# A nanobody against a Brochothrix bacteriocin immunity protein

The starting design was a nanobody modelled with all three of its binding loops against a mostly helical surface of a bacteriocin immunity protein from Brochothrix. Every structure and every change in binding described here came from computer prediction, with nothing measured at the bench.

Target sequence: MVNWYASGDERAKEAVKLISETIDTLSKNNHTPLITVLKEGYKELEKPTQSPALILSRLQLSISGCLMKNDIILSNESQKLLSQLSALSHIRYGS

Starting nanobody: QVQLQESGGGLVQAGGSLRLSCAASGNDFGSYYMGWYRQAPGKEREFVAAIWGKRVTDYADSVKGRFTISRDNAKNTVYLQMNSLKPEDTAVYYCASRGDKYWGQGTQVTVSS

Residues are numbered sequentially along each chain, without an antibody numbering scheme.

The binder's Y32 and Y33 in CDR1 and W52 in CDR2 lay against a patch built around the target's I23 and Y42. On one side, CDR2 hydrogen-bonded to the target's D24, L26 and K28, and its D58 formed a salt bridge with target K39. On the other, R98, D100 and K101 of CDR3 paired with the target's oppositely charged E46 and K47.

Each candidate was built from, and compared with, the best design so far, called the working design.

## The aromatic side chains and their neighbours

The first candidate was S31R+Y32L+T57L. The binder's S31 had no lasting contact, Y32 touched and hydrogen-bonded to the target around S20 and D24, and the backbone of T57 bonded to target K28. It ranked far worse, with no reliable placement on the target. Losing the tyrosine ring was a plausible cause, though the three replacements could not be separated.

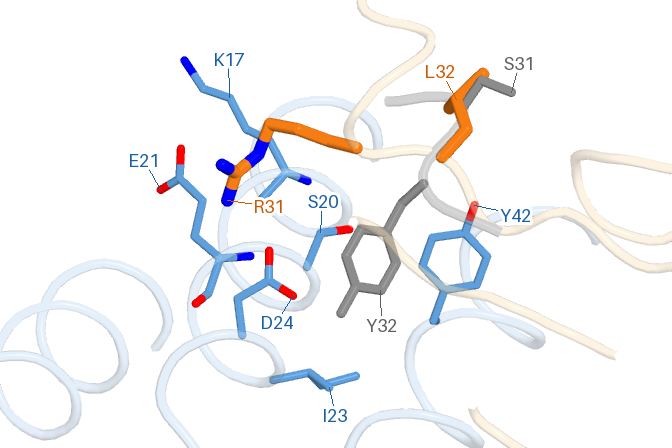
Y32L and S31R, overlaid on the earlier pose near target S20, D24 and Y42, with old side chains gray, new ones orange and target residues blue. The close-ups each come from a single predicted structure, whose polar contacts are dashed; the text follows the consensus of the predictions, so the two can differ.

Next came G30V+W52V+V56W. G30 only grazed target Y42 and E46, W52 rested against target I23, K39, Y42 and K43, and V56 touched I23. Predicted binding was greatly reduced, and the pose became uncertain. A large ring at position 56 may have been no substitute for the one removed from 52, but no single replacement could be blamed.

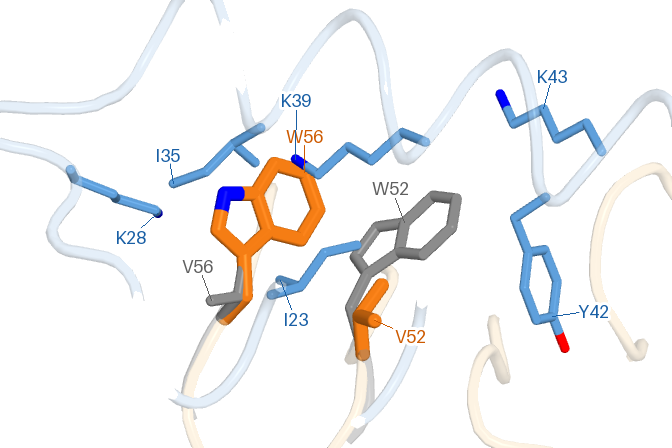
W52V and V56W, overlaid on the earlier pose near target I23, K39, Y42 and K43.

Y33W enlarged a residue that leaned on target Y42 and bonded to it through the binder's backbone. This candidate ranked worse. Tryptophan kept both interactions, so the contacts did not explain the decline.

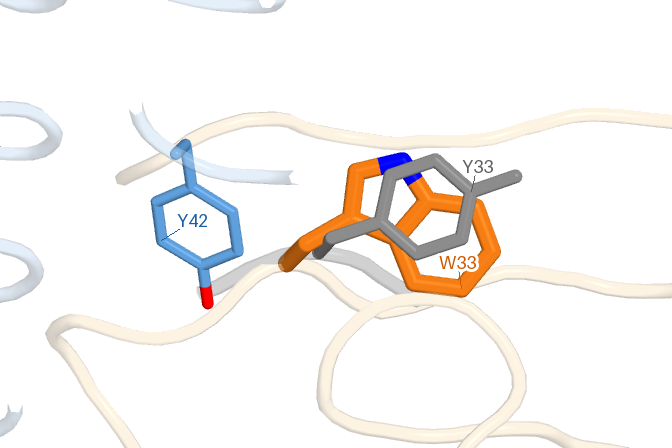
Y33W beside target Y42.

## The rim of the interface

D100G removed the CDR3 side chain that formed a salt bridge with target K47. Predicted binding fell sharply, and no dependable pose emerged. In this setting the loop may have needed the charge pair, or been unsettled by glycine's flexibility.

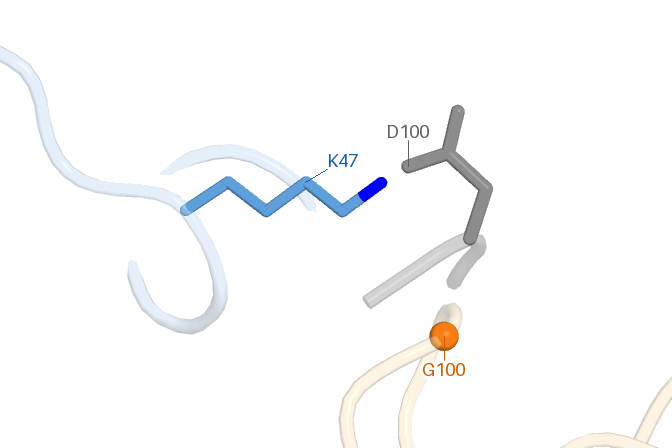
D100G beside target K47.

G30R+S31Y+Y32E rewrote a stretch of CDR1 in which only Y32 had substantial contacts. The combination was expected to hurt binding. R30 found no regular partner and E32 merely brushed target Y42, while Y31 lay against target K17, S20 and E21, hydrogen-bonding to the latter two. The new tyrosine may have partly made up for the old one.

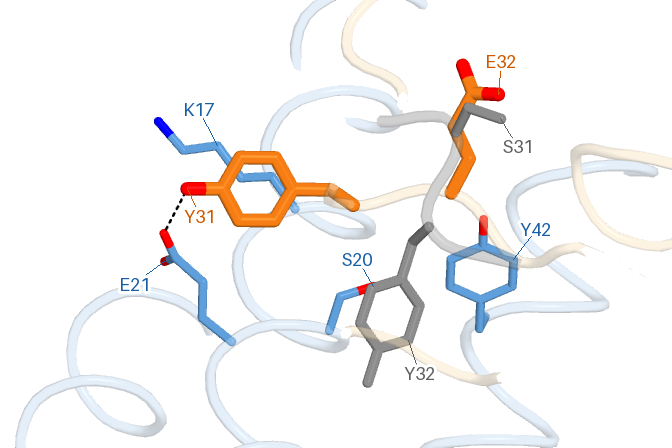
S31Y and Y32E near target K17, S20, E21 and Y42, with the old binder overlaid on the new pose.

T57V swapped a hydroxyl for a methyl group where the binder's backbone bonded to target K28. Predicted binding was essentially unchanged. That bond survived, as suits an interaction needing no side-chain atoms, although the backbone bond from Y33 to target Y42 disappeared. The starting sequence remained the working design.

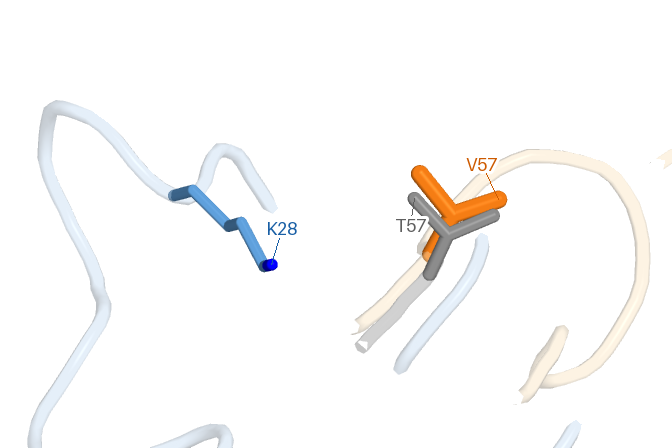
T57V beside target K28.

In D28T+G99V+D100G, the binder's D28 had no persistent contact, G99 skimmed target Y42, and D100 paired with target K47. Predicted binding improved, and all three replacements entered the working design. T28 still had no partner, G100 hardly reached K47, and K101 lost its salt bridge with target E46, but V99 settled against target Y42, K43 and E46.

Valine can cover both an aromatic ring and the hydrocarbon stems of charged residues, which may have outweighed the lost charge pairs. Its share was not isolated, but D100G, so costly alone, was tolerated in this company.

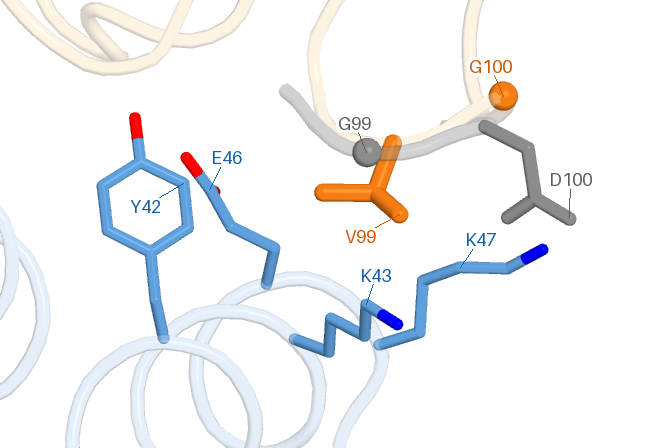
G99V and D100G near target Y42, K43, E46 and K47.

## CDR2 and the surface around the target's Y42

R55G removed an arginine that hydrogen-bonded to the backbone of target D24 and L26. The candidate ranked far worse and could not be placed with confidence. Arginine can donate hydrogen bonds to exposed carbonyls where a helix ends, so glycine probably removed an anchor and may also have loosened the loop.

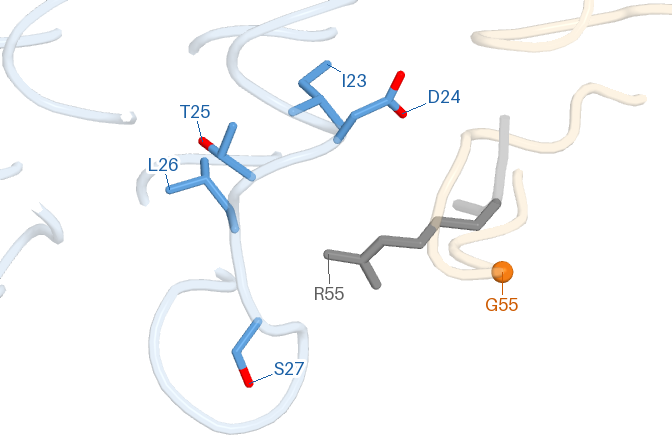
R55G near target D24, T25 and L26.

Y33W was then made in the new working design, where Y33 still lay against target Y42 and bonded to it through the backbone. Here it was expected to help binding, and it was kept. Once again the contacts stayed the same. The larger ring may have suited the remodelled CDR3, since V99 also touched Y42, but the contacts alone did not account for the reversal.

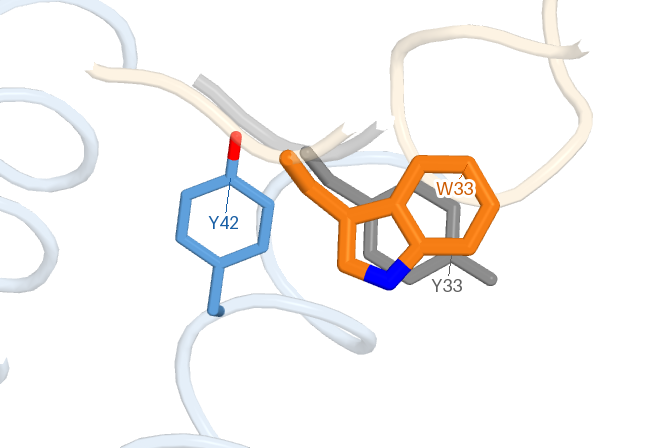
Y33W beside target Y42.

W52Y put a smaller ring where tryptophan spanned target I23, K39, Y42 and K43. Predicted binding was reduced. Tyrosine no longer reached K43, and T57 lost its bond to target K28. The binder's D58 drew against target K39 and K101 regained its bonds to target E46, but these apparently did not compensate. Tryptophan's breadth seemed to suit this patch.

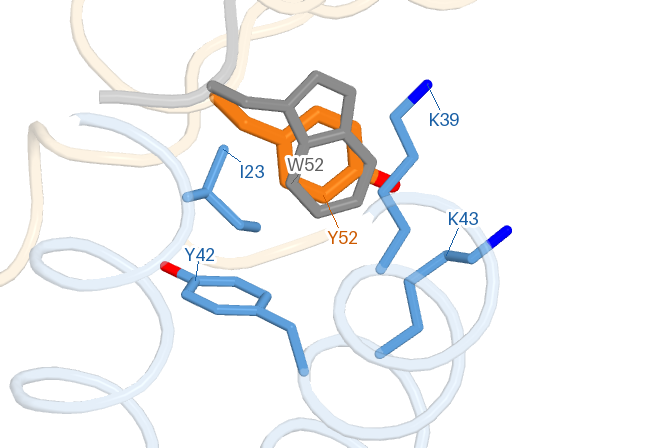
W52Y among target I23, K39, Y42 and K43.

F29D exchanged a hydrophobic CDR1 residue, which had no consistent target contact, for a small acidic one. It ranked better and joined the working design. D29 had no target partner either, but the binder's Y32 gained contact with target V16 and Y42. The effect was probably indirect, through a change in how the loop presented Y32.

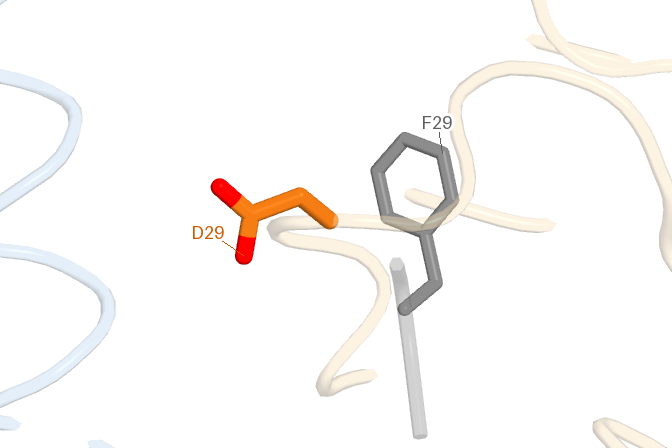
F29D, with the old binder overlaid on the new pose and no target residue close enough to be drawn.

V99Y enlarged the CDR3 residue that now sat against target Y42 and K43. The result was a drop in predicted binding. Y99 kept K43 and added a backbone bond to target K47, but lost Y42. The site appeared to favor a compact side chain that could tuck in beside that ring.

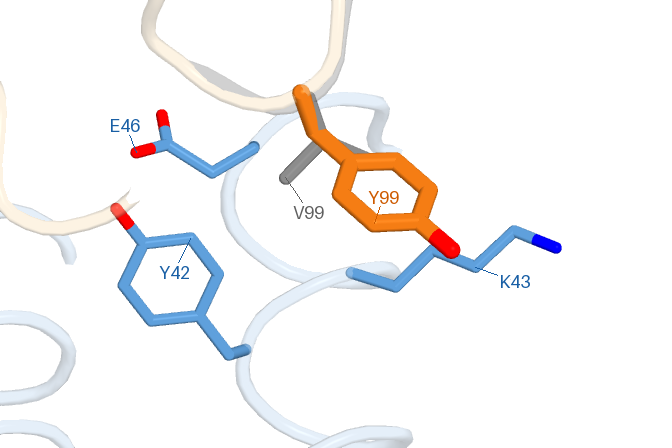
V99Y near target Y42, K43 and E46.

K54R changed a residue that rested on target D24 and bonded to it through the binder's backbone. It ranked about the same and was not adopted. Arginine preserved both interactions, suggesting that either long, basic side chain could serve.

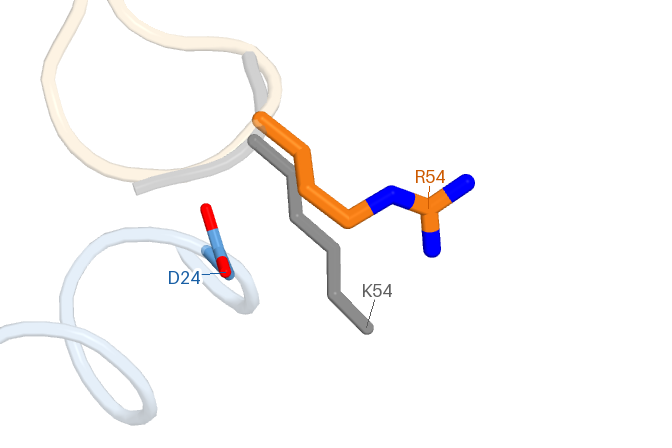
K54R beside target D24.

## The loops along the target's V16 to D24 helix

Y32L was now made alone, replacing a tyrosine that stretched across target V16, K17, S20 and Y42. Predicted binding was greatly reduced. Leucine retained only S20, and a new backbone bond from R55 to target D24 did not rescue it. Hydrophobic character without the ring's reach seemed insufficient.

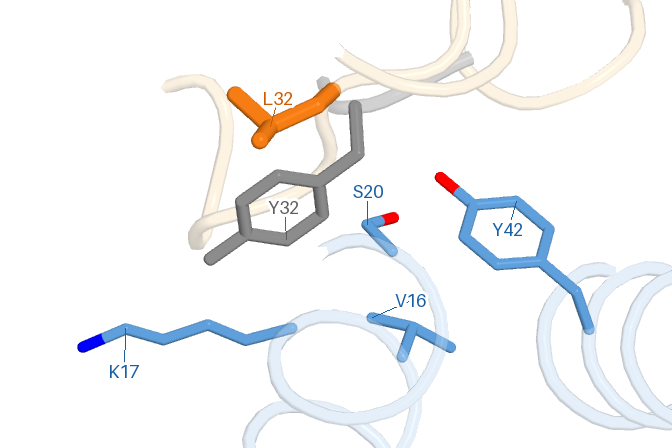
Y32L near target V16, K17, S20 and Y42.

R55L placed a nonpolar side chain where arginine bonded to the backbone of target D24 and L26. This was expected to hurt binding. Leucine made no lasting contact, and the bond from T57 to target K28 was also lost. Together with the glycine result, this suggested that bulk could not stand in for arginine's hydrogen bonds.

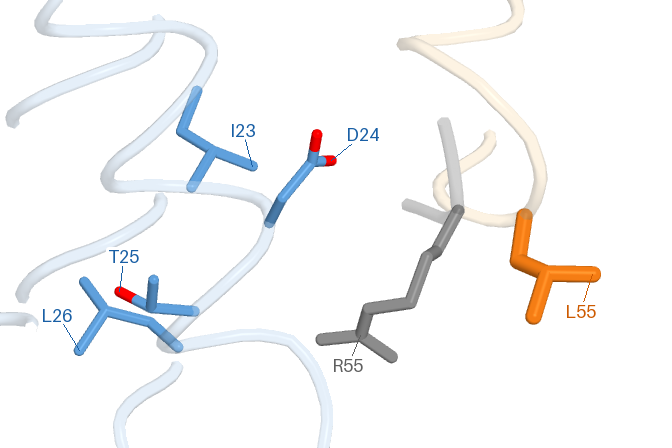
R55L near target D24, T25 and L26.

Y32D+G53S+R98Q touched all three loops. Y32 covered target V16, K17, S20 and Y42, G53 lay just within reach of target S20 and D24, and R98 formed a salt bridge with target E46. The candidate ranked far worse, without a trustworthy pose. Loss of the ring, crowding at position 53 and loss of the charge pair could each have contributed.

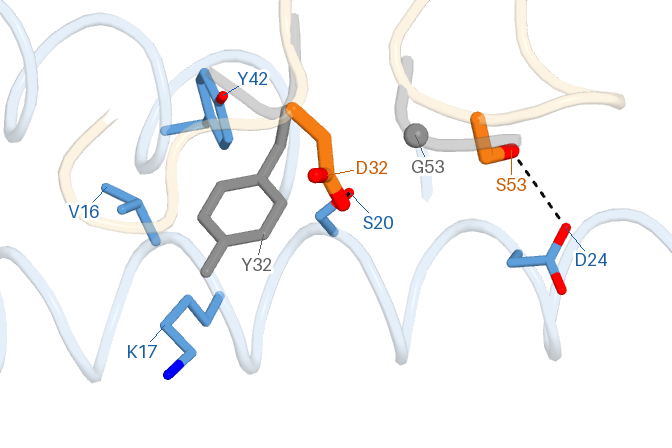
Y32D and G53S near target V16, K17, S20, D24 and Y42.

Y32V put a short, branched side chain in place of the same broadly contacting tyrosine. Predicted binding dropped steeply. Valine touched target S20 and Y42 but missed V16 and K17, so contact with Y42 was apparently not enough.

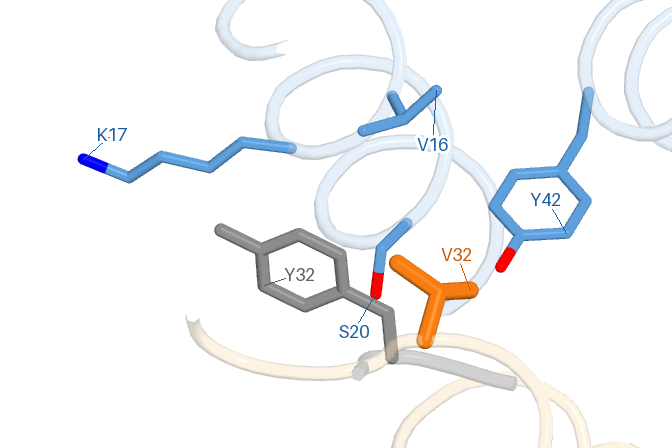
Y32V near target V16, K17, S20 and Y42.

Y32N offered a small polar amide to the surface that tyrosine covered. It ranked far worse. Asparagine made only glancing contact with target S20, D24 and Y42. The binder's D29 reached target K13 and S31 hydrogen-bonded to target Y42 and E46, hinting at a shifted loop whose new contacts could not replace the ring.

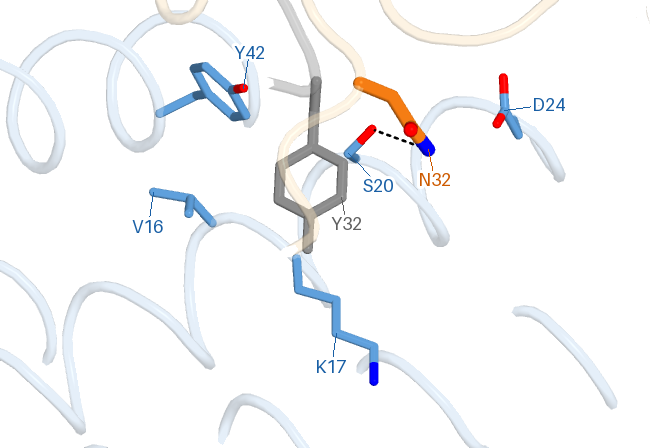
Y32N near target V16, K17, S20, D24 and Y42.

W33Y restored the original residue where tryptophan lay against target Y42 and made a backbone bond to it. Predicted binding was reduced. Tyrosine still touched Y42, but the bond was gone and the binder's W52 lost target I23. In the remodelled binder, the larger ring may have helped keep both loops seated.

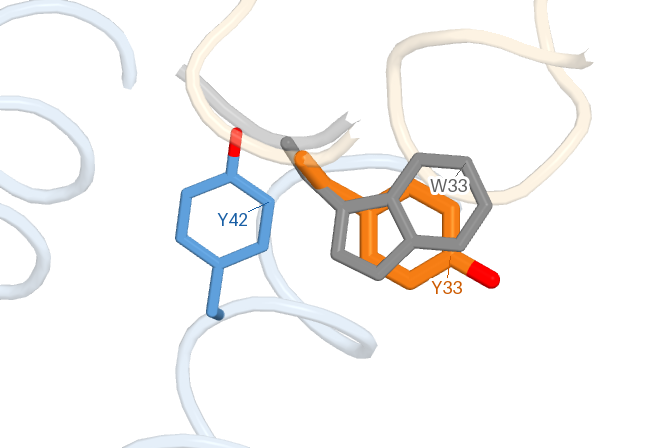
W33Y beside target Y42.

## The whole interface

The best design overall carried D28T+F29D+Y33W+G99V+D100G. It ranked far better than the start, and its interface was predicted with confidence.

Final nanobody: QVQLQESGGGLVQAGGSLRLSCAASGNTDGSYWMGWYRQAPGKEREFVAAIWGKRVTDYADSVKGRFTISRDNAKNTVYLQMNSLKPEDTAVYYCASRVGKYWGQGTQVTVSS

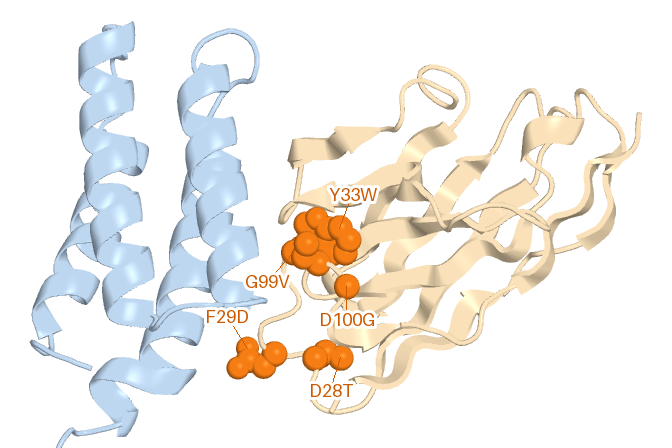
The final complex, with the target pale blue, the binder pale orange and the side chains that differ from the start shown as orange spheres.

## What this target wants from a binder

The predictions favored broad aromatic and hydrophobic cover around the target's Y42. At binder position 32 they preferred tyrosine, spanning target V16, K17, S20 and Y42, and at 52 tryptophan, spanning target I23, K39, Y42 and K43. Compact valine suited position 99. Tryptophan was preferred at 33, but only after D28T+G99V+D100G, and aspartate at 29 was favored without any steady target contact.

At the edge, they favored arginine at binder position 55 for bonding to the backbone of target D24 and L26. Positions 54 and 57 bonded through their own backbones and accepted conservative replacements. The binder's V56 against target I23, and the salt bridges from D58 to target K39 and from R98 to target E46, persisted but were never tested singly.

The predictions argued against smaller, nonaromatic residues at 32, a smaller side chain at 52, glycine or leucine at 55, and a bulky ring at 99. They also argued against giving up the charge pair between binder D100 and target K47 in isolation: its loss was tolerated only alongside other replacements, including a valine that added packing next door.